Mutating an antibody against 6-carboxy-5,6,7,8-tetrahydropterin synthase

The target is 6-carboxy-5,6,7,8-tetrahydropterin synthase from Pseudonocardiaceae.

Target sequence: MTQQTSVQVRHNFETAHRLPELGGKCVNLHGHSWWLEATVTAVAGDPGEVVCEFGALKIALREWVDVHLDHGAMLGIADPLLPTLADAGRVFVFGKDEPAADLPWPTVEATAHLLTRVTTAIASDLDPRLTVTHVRVTETHVNAAEVHTT

Starting antibody Fv and first reference, numbered sequentially along each chain: VH: QVQLVQSGAEVKKPGASVKVSCRASGYTFDDYILSWVRQAPGQGLEWMGWIDPEDGFIDYSQKLQGRVTMTTDTSTNTVYMELRTLQSDDTAVYYCARSFFNKKTDRRYRGLDVWGQGTTVTVSS VL: DVVMTQSPLSLPVTLGQPASISCRSSQSFDNAILMTFFNWFQQGPGQSPRRLIYKIPNRDSGVPDRFSGSGSGTDFTLKISRVEAEDVGVYYCMQRKLLRITFGGGTKVEIK

In silico complex, binder last:
């Protein structure tokens, strides 16, 4: 029987966002304590070798999140606050460049797609036997989005 | 004061093993990944691998995979590097160095910022 | 595997004059996801390596301002604006891609 080993990487980040086109409270810049949970799976084989690559994946994914998202803001390219906030601090822009070029606004769903792409790129570079099976992004205690692959 | 203090010089015969220690002080041991780097006489620097003391995760250079083992002892803030099946071209100075910060701070950008004094390993008949 | 090629291998310099060391990576790292960092190191005779520049262009604490690092893509440069006697030694570039480290072959700086 084929066995698979899965490892979950959990990481938090503190960042602000807004969704001005939704109206209501989402028009205001507001922050969350976000959580990323990424599940990465390898097909049965040499478990020792796979364990090494999971460690590198863990550290690389956390570093990416901390450099780009943590203690900043996420804004869409069309957001009129973008010039002001980018001049004053760090902003991750949705709808401009890869990996978020086709994700126009920083919804929890778009953030989950973004982080799935980031996790997948890191995993693929480390070892092609690694498969990202799903990514969950939690923006509040009750609000989360998941992206499932394969 | 951040320091990495390594064990003393070793003379070994081909086929033997060597285990070099690196004791850390002046910082929170579990917060930083350590790398080992070696330098053959008159040659450049060669990265050997790293170990994360927080959870024991490792990554070895492909050249040394299968011959090198890195471990930690958190009770003494010490990292060990063992190289097996020594040959004459393993003669080198072996350095430990603090590589990456594995916690949330800007300090993760300070790879290889503190080096040990080096340990000379001589492999001769 | 990434190869880091330094030039020149040997650099005789005159005290008080500028010096420049080049480093070329075999791979371009203009990837927004696969982050890459470049550092410069100095190793004096009989000494351990000392970091000069981390995540180009940042200078380490205690490194004189006559040292500067620059570059992007595959091409990186370390400059010494006015060489002093204490600057002799071997200089190494280093690339970190994710967590993997590759050193350049070294450039020996000596006073002529």
């Amino acid at each position: 029987m084929t066995q698979q080993t899965s490892v979950q990487v959990r990481h938090n980040f503190e960042t602000a966002h807004r969704l001005p086109e939704l109206g209501g409270k989402c028009v205001n810049l507001h922050g969350h304590s976000w959580w990323l949970e990424a599940t990465v799976t390898a097909v049965a084989g040499d478990p020792g070798e796979v364990v090494c690559e999971f460690g590198a994946l863990k550290i690389a994914l956390r570093e990416w999140v901390d450099v780009h998202l943590d203690h900043g803001a996420m804004l869409g390219i069309a957001d009129p606050l973008l010039p002001t906030l980018a001049d004053a601090g760090r902003v991750f822009v949705f709808g401009k460049d890869e990996p978020a070029a086709d994700l126009p606004w920083p919804t929890v769903e778009a953030t989950a797609h973004l982080l799935t792409r980031v996790t997948t790129a890191i995993a693929s570079d480390l070892d092609p036997r690694l498969t990202v099976t799903h990514v969950r992004v939690t923006e509040t205690h009750v609000n989360a989005a998941e992206v499932h692959t394969t | 004061q951040v320091q990495l203090v390594q064990s003393g010089a070793e003379v070994k015969k081909p086929g033997a093993s060597v285990k070099v220690s690196c004791r850390a002080s002046g910082y929170t041991f579990d917060d930083y990944i350590l790398s080992w780097v070696r330098q053959a006489p008159g040659q450049g620097l060669e990265w050997m691998g790293w170990i994360d003391p927080e959870d024991g995760f490792i990554d070895y250079s492909q050249k040394l995979q299968g011959r090198v083992t890195m471990t930690t002892d958190t009770s003494t803030n010490t990292v060990y590097m063992e190289l097996r099946t020594l040959q004459s071209d393993d003669t080198a100075v072996y350095y430990c160095a603090r590589s990456f910060f594995n916690k949330k701070t800007d300090r993760r950008y300070r790879g290889l910022d503190v080096w040990g004094q080096g340990t000379t390993v001589t492999v001769s008949s | 595997d990434v190869v880091m090629t330094q030039s020149p291998l040997s650099l005789p310099v005159t005290l008080g004059q500028p010096a420049s060391i080049s480093c070329r990576s075999s791979q371009s790292f203009d990837n927004a996801i696969l982050m890459t960092f470049f550092n410069w190191f100095q190793q004096g005779p009989g000494q351990s390596p000392r970091r000069l520049i981390y995540k180009i262009p940042n200078r380490d604490s205690g490194v004189p301002d006559r040292f500067s690092g620059s570059g992007s893509g595959t091409d990186f440069t370390l400059k010494i604006s006015r060489v002093e006697a204490e600057d002799v030694g071997v200089y190494y570039c280093m690339q970190r891609k994710l967590l993997r480290i590759t050193f350049g072959g070294g450039t020996k700086v000596e006073i002529k």

Every structure and binding outcome here is computed rather than measured.

Problem: Heavy-chain Lys104 touches target His11 and Asn12 and pairs with Asp66 and Asp70. Heavy-chain Tyr109 rests on target Val67, and light-chain Met35 on target Glu63, Trp64, Val67 and His68. Does the mutant with heavy-chain K104R and Y109M plus light-chain M35W lose affinity?

Solution: Yes, predicted affinity falls. Arg104 keeps both salt bridges, but Met109 loses contact and Trp35 reaches only target Val67 and His68. Lost packing probably outweighs the arginine's extra hydrogen bonding.

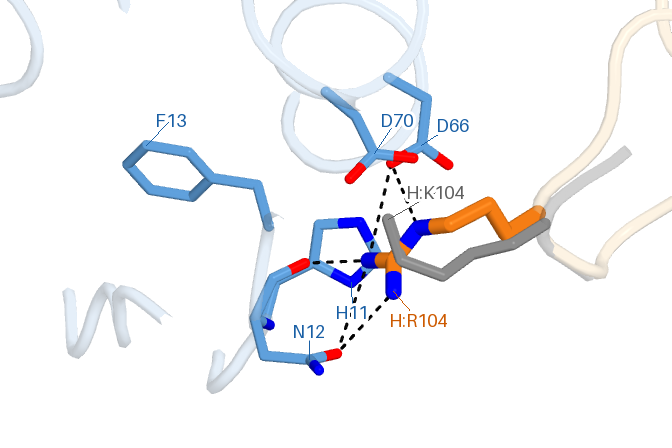
Heavy-chain K104R near target His11, Asn12, Asp66 and Asp70, with the old side chain gray, the new orange and target residues blue. The close-ups each come from a single predicted structure, whose polar contacts are dashed; the text follows the consensus of the predictions, so the two can differ.

Problem: Heavy-chain Asp55 pairs with target Lys58, light-chain Leu34 lies against target Ile122 and Asp125, and light-chain Phe37 against target Glu63. What follows from heavy-chain D55E with light-chain L34I and F37Y?

Solution: Improvement, as predicted, making this the reference. Glu55 adds packing to its salt bridge and Ile34 also reaches target Ala121. These snugger fits may offset Tyr37's faint contact and a lost light-chain backbone hydrogen bond to target Trp64.

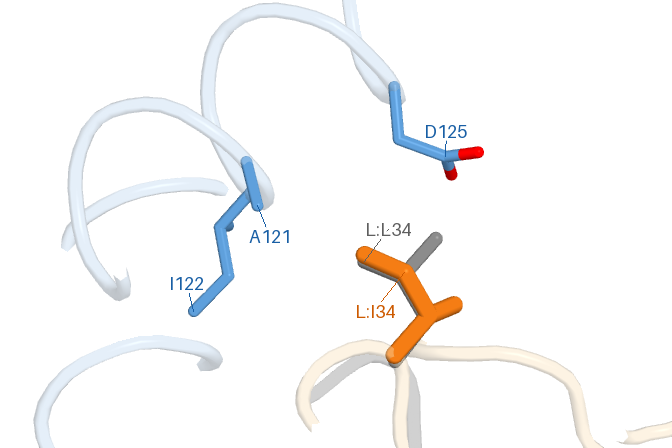
Light-chain L34I beside target Ala121, Ile122 and Asp125.

Problem: Heavy-chain Glu55 pairs with target Lys58, light-chain Ala32 touches target Glu98, and light-chain Leu98 sits on target Asp125 and Leu126. What happens to binding with heavy-chain E55M and light-chain A32S and L98F?

Solution: It is predicted to drop. Ser32 hydrogen-bonds to target Glu98's backbone, but Met55 forfeits the salt bridge. Phe98 trades target Leu126 for Ala60 and Ile122, possibly crowding light-chain Ile34, which loses Ile122.

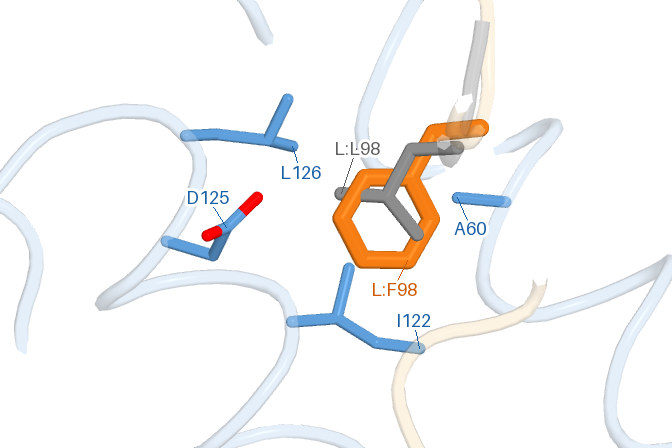
Light-chain L98F among target Ala60, Ile122, Asp125 and Leu126.

Problem: Heavy-chain Asp52 and Lys103 graze target Ile59 and Asp66, respectively, while light-chain Ile33 nestles against target Pro99, Val118 and Ala121. Should we expect improvement from heavy-chain D52T and K103T with light-chain I33F?

Solution: No, expect no meaningful change. Both threonines stay peripheral. Phe33 exchanges target Val118 for Glu98 and Arg117, apparently an even trade.

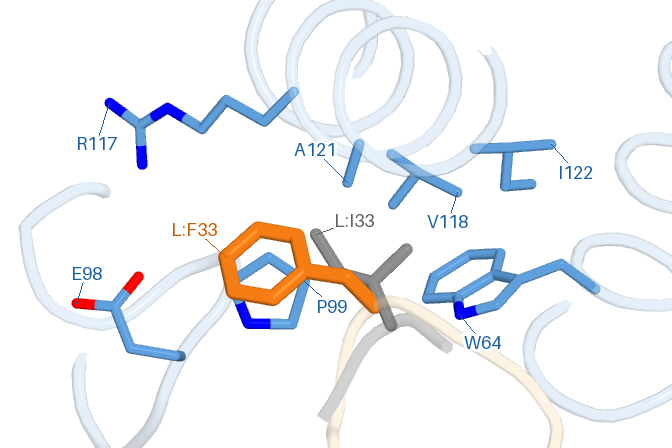
Light-chain I33F near target Glu98, Pro99, Arg117, Val118 and Ala121.

Problem: Heavy-chain Asn102 has no stable contact, light-chain Met35 covers target Glu63, Trp64, Val67 and His68, and light-chain Lys97 pairs with target Asp125. Real talk, is heavy-chain N102T with light-chain M35L and K97R bad news?

Solution: No, good news: predicted binding rises, and this becomes the reference. Thr102 makes no contact, Arg97 keeps the salt bridge, and Leu35 retains all but target His68. Compact leucine may seat the loop better, since light-chain Ile33 gains a backbone hydrogen bond to target Trp64, but no mutation can be credited alone.

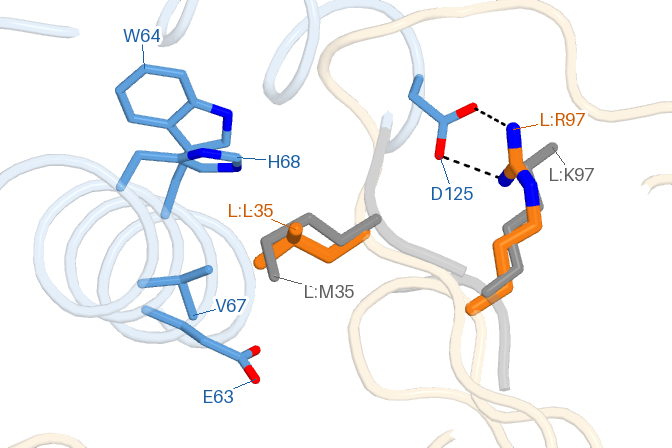
Light-chain M35L and K97R with target Glu63, Trp64, Val67, His68 and Asp125.

Problem: Heavy-chain Asp59 brushes target Cys52, heavy-chain Arg110 lacks a steady partner, and light-chain Leu99 rests on target Ala56 and Ile59. Does heavy-chain D59Y and R110K with light-chain L99Y cost affinity?

Solution: Yes, modelled affinity is lost. Tyr59 covers target Cys52 and Ala56, Tyr99 shifts toward target Ala60 and Glu63, and Lys110 stays free. Heavy-chain Ile33 loses target Ile59, suggesting that the two rings disturb the packing along this helix.

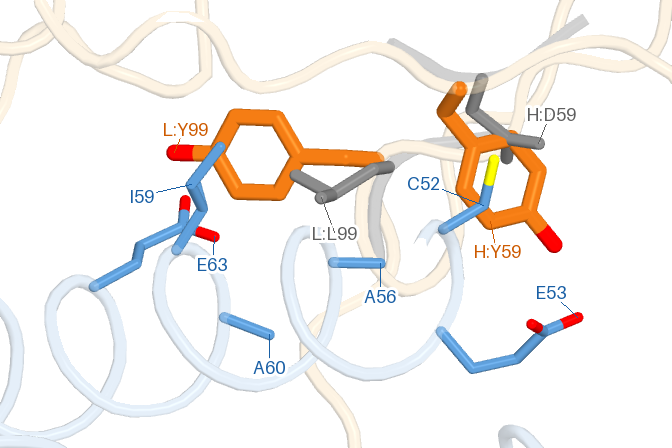
Light-chain L99Y and heavy-chain D59Y near target Cys52, Ala56, Ile59, Ala60 and Glu63.

Problem: Heavy-chain Ile58 skims target Cys52, heavy-chain Arg107 has no lasting contact, and light-chain Leu35 packs against target Glu63, Trp64 and Val67. Which word describes the effect of heavy-chain I58T and R107S with light-chain L35P?

Solution: Decline, and the predicted drop is large. The heavy-chain positions remain marginal, but Pro35 loses its grip altogether, and heavy-chain Ile33 and Phe57 leave target Ile59. Proline, short and restrictive to the backbone, is the likely culprit.

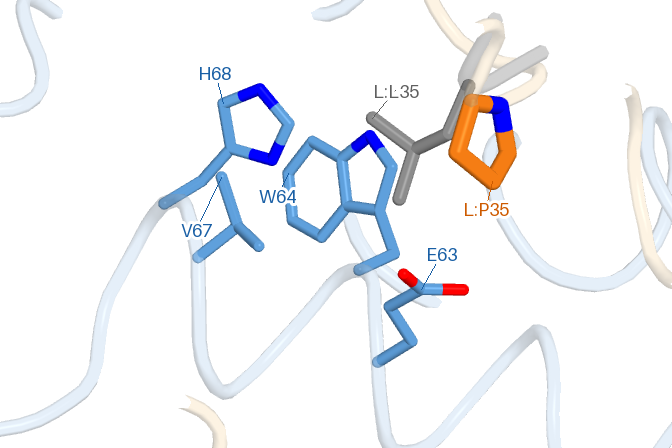
Light-chain L35P beside target Glu63, Trp64, Val67 and His68.

Problem: Heavy-chain Lys103 and Thr105 have no steady contacts, and light-chain Ala32 just reaches target Glu98. What happens with heavy-chain K103G and T105V plus light-chain A32L?

Solution: Predicted binding stays put. Gly103 grazes target Asp66, Leu32 grazes target Trp64, His68 and Glu98, and Val105 stays clear. Such glancing contacts presumably bury little surface.

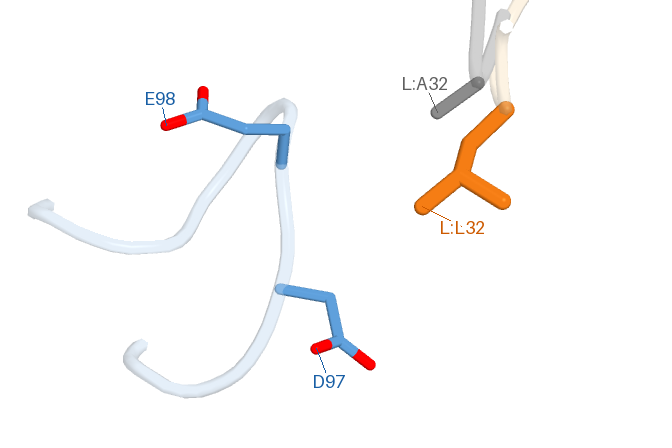
Light-chain A32L near target Asp97 and Glu98.

Problem: Heavy-chain Asp59 brushes target Cys52. Light-chain Leu35 covers target Glu63, Trp64 and Val67, and light-chain Leu98 covers target Asp125 and Leu126. Should heavy-chain D59F with light-chain L35Y and L98V improve the binder?

Solution: No, expect a steep decline. Val98 keeps its partners and Phe59 packs against target Cys52 and Ala56. Tyr35, like tryptophan earlier, reaches only target Val67 and His68, suggesting that a ring cannot settle beside Trp64.

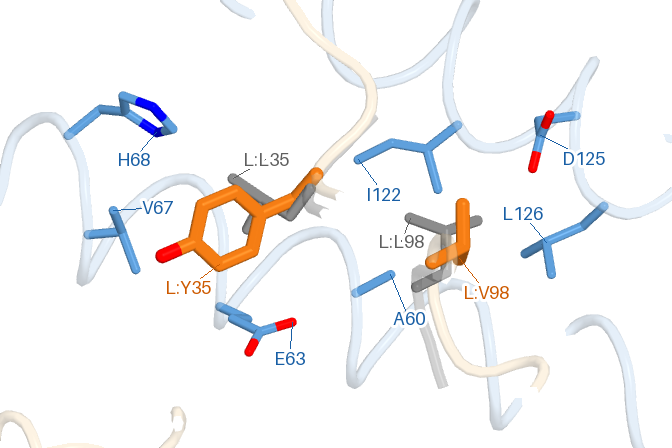
Light-chain L98V and L35Y with target Glu63, Val67, His68, Asp125 and Leu126.

Problem: Heavy-chain Phe57 lies on target Gly55, Lys58 and Ile59, heavy-chain Ile58 skims target Cys52, and heavy-chain Arg110 is unpartnered. Is combining heavy-chain F57Y, I58T and R110G bad news?

Solution: No, the prediction is neutral. Tyr57 preserves the packing and hydrogen-bonds to target Lys58, while Thr58 and Gly110 stay marginal. That bond may add little because water competes for it.

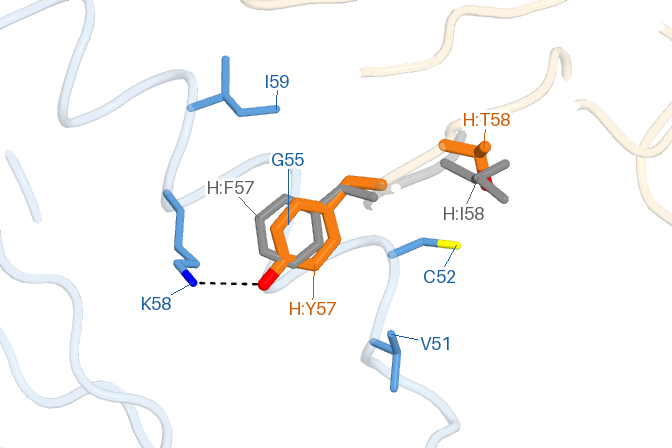
Heavy-chain F57Y and I58T near target Cys52, Gly55, Lys58 and Ile59.

Problem: Heavy-chain Ile33 packs against target Ile59, which heavy-chain Asp52 only grazes, and heavy-chain Glu55 now pairs with target Arg62. Does the heavy-chain I33L, D52F and E55F mutant lose affinity?

Solution: No, computed affinity is preserved. Leu33 and Phe52 both pack against target Ile59, while Phe55 loses contact. Either the added packing compensates or the salt bridge is worth little.

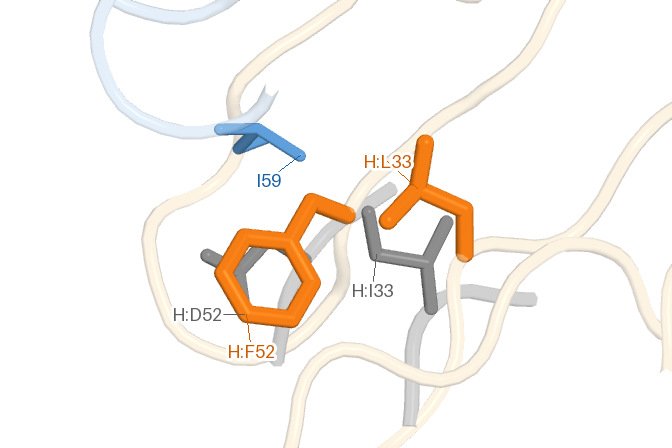
Heavy-chain I33L and D52F beside target Ile59.

Problem: Heavy-chain Asp59 brushes target Cys52, heavy-chain Tyr109 now has no stable contact, and light-chain Arg97 pairs with target Asp125. What comes of heavy-chain D59E and Y109R with light-chain R97D?

Solution: Decline, predicted to be severe. Glu59 and Arg109 remain peripheral, but Asp97 puts a negative charge beside target Asp125. Turning attraction into repulsion probably explains the loss.

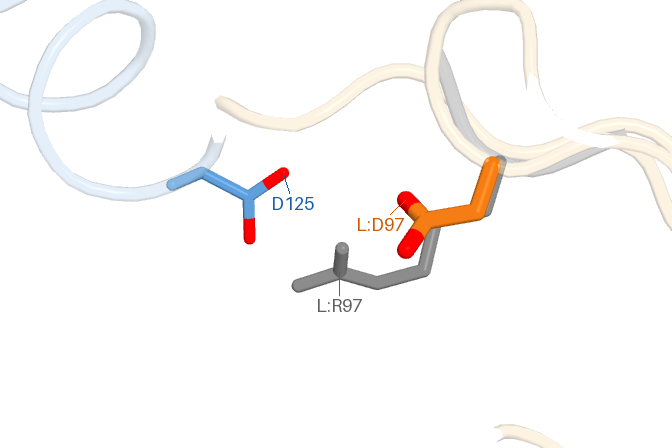
Light-chain R97D beside target Asp125.

Problem: Heavy-chain Arg110 is unpartnered, light-chain Tyr37 hydrogen-bonds to target Glu63, and light-chain Leu99 rests on target Ala56 and Ile59. What happens with heavy-chain R110I and light-chain Y37K and L99N?

Solution: Predicted binding falls sharply. Neither Ile110 nor Lys37 holds the target, despite lysine's complementary charge. Asn99 still touches target Ile59 and hydrogen-bonds to Ala56's backbone, but a polar amide probably suits this greasy patch poorly.

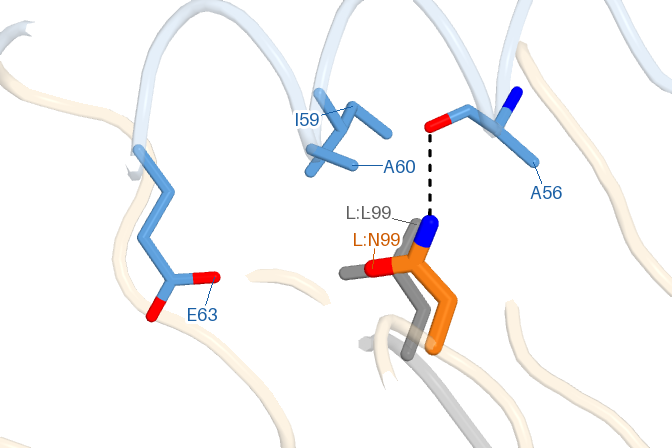
Light-chain L99N near target Ala56, Ile59, Ala60 and Glu63.

Problem: Heavy-chain Glu55 pairs with target Arg62, heavy-chain Phe57 covers target Gly55, Lys58 and Ile59, and heavy-chain Tyr109 is free. Should we expect gains from heavy-chain E55I, F57Y and Y109V?

Solution: No, expect much the same binding. Ile55 takes up target Ile59, Tyr57 slides toward target Val51 and Cys52, and Val109 stays free. This region seems to accept alternative packing arrangements.

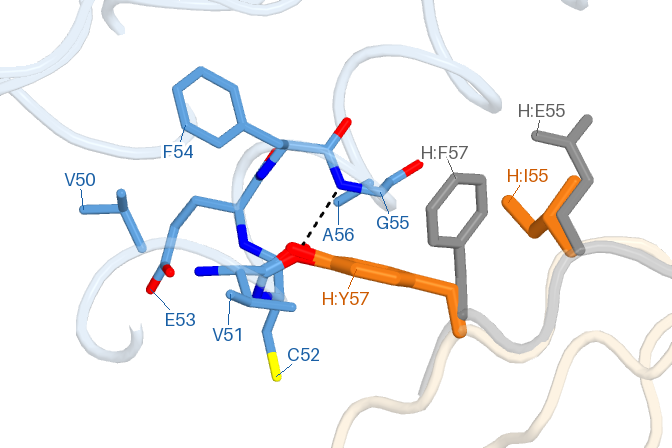
Heavy-chain F57Y and E55I near target Val51, Cys52 and Gly55.

Problem: Heavy-chain Phe57 covers target Gly55, Lys58 and Ile59, heavy-chain Tyr109 is free, and light-chain Ile34 sits on target Ile122 and Asp125. Honestly, is heavy-chain F57Y and Y109L with light-chain I34Y bad news?

Solution: Yes, predicted binding suffers badly. Tyr57 hydrogen-bonds to target Lys58 but leaves Ile59, and Leu109 grazes target Val67. Tyr34 trades target Ile122 for Ala121, and neighboring light-chain Ile33 loses target Val118. Since F57Y is tolerated in other mutants, bulk at light-chain 34 is the likelier cause.

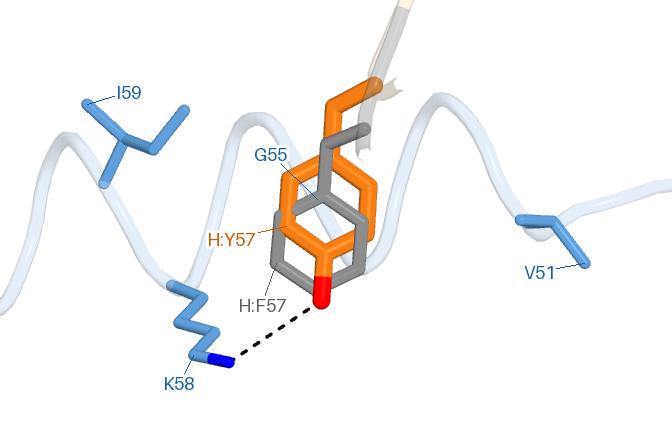
Heavy-chain F57Y near target Gly55, Lys58 and Ile59.

The best design carries heavy-chain D55E and N102T with light-chain L34I, M35L, F37Y and K97R. It is predicted to bind far better than the starting antibody, with a confidently modelled interface.

Final sequence: VH: QVQLVQSGAEVKKPGASVKVSCRASGYTFDDYILSWVRQAPGQGLEWMGWIDPEEGFIDYSQKLQGRVTMTTDTSTNTVYMELRTLQSDDTAVYYCARSFFTKKTDRRYRGLDVWGQGTTVTVSS VL: DVVMTQSPLSLPVTLGQPASISCRSSQSFDNAIILTYFNWFQQGPGQSPRRLIYKIPNRDSGVPDRFSGSGSGTDFTLKISRVEAEDVGVYYCMQRRLLRITFGGGTKVEIK

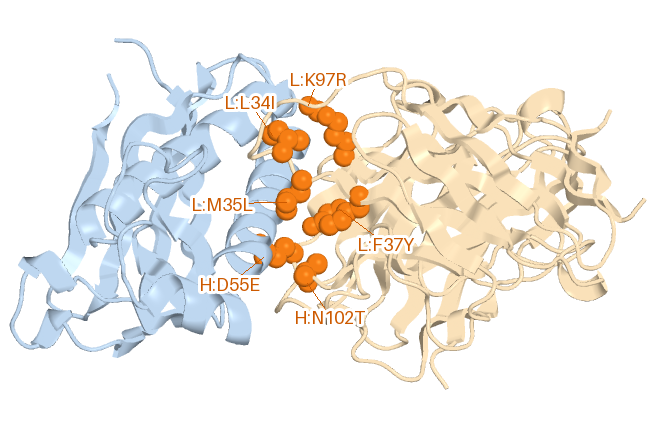
The final complex, with the target pale blue, the antibody pale orange and side chains that differ from the start as orange spheres.

Against this target, the predictions favor medium-sized aliphatic side chains on the light chain: isoleucines at 33 and 34 against target Val118, Ala121 and Ile122, Leu35 against target Trp64 and Val67, Leu98 against target Leu126, and Leu99 against target Ala56 and Ile59. Heavy-chain Ile33, Trp50 and Phe57 complete the hydrophobic cover on target Ile59.

The target's acids call for complementary partners. Light-chain Arg96 and Tyr37 meet target Glu63, light-chain Arg97 meets target Asp125, and heavy-chain Lys104 meets target Asp70. Heavy-chain 52, 55, 58, 103 and 105 appear more forgiving.

With the caveat that every mutation is tested alongside others, the predictions argue against aromatic rings at light-chain 34, 35, 98 and 99, proline at 35, lysine at 37, a polar side chain at 99, and a negative charge at 97.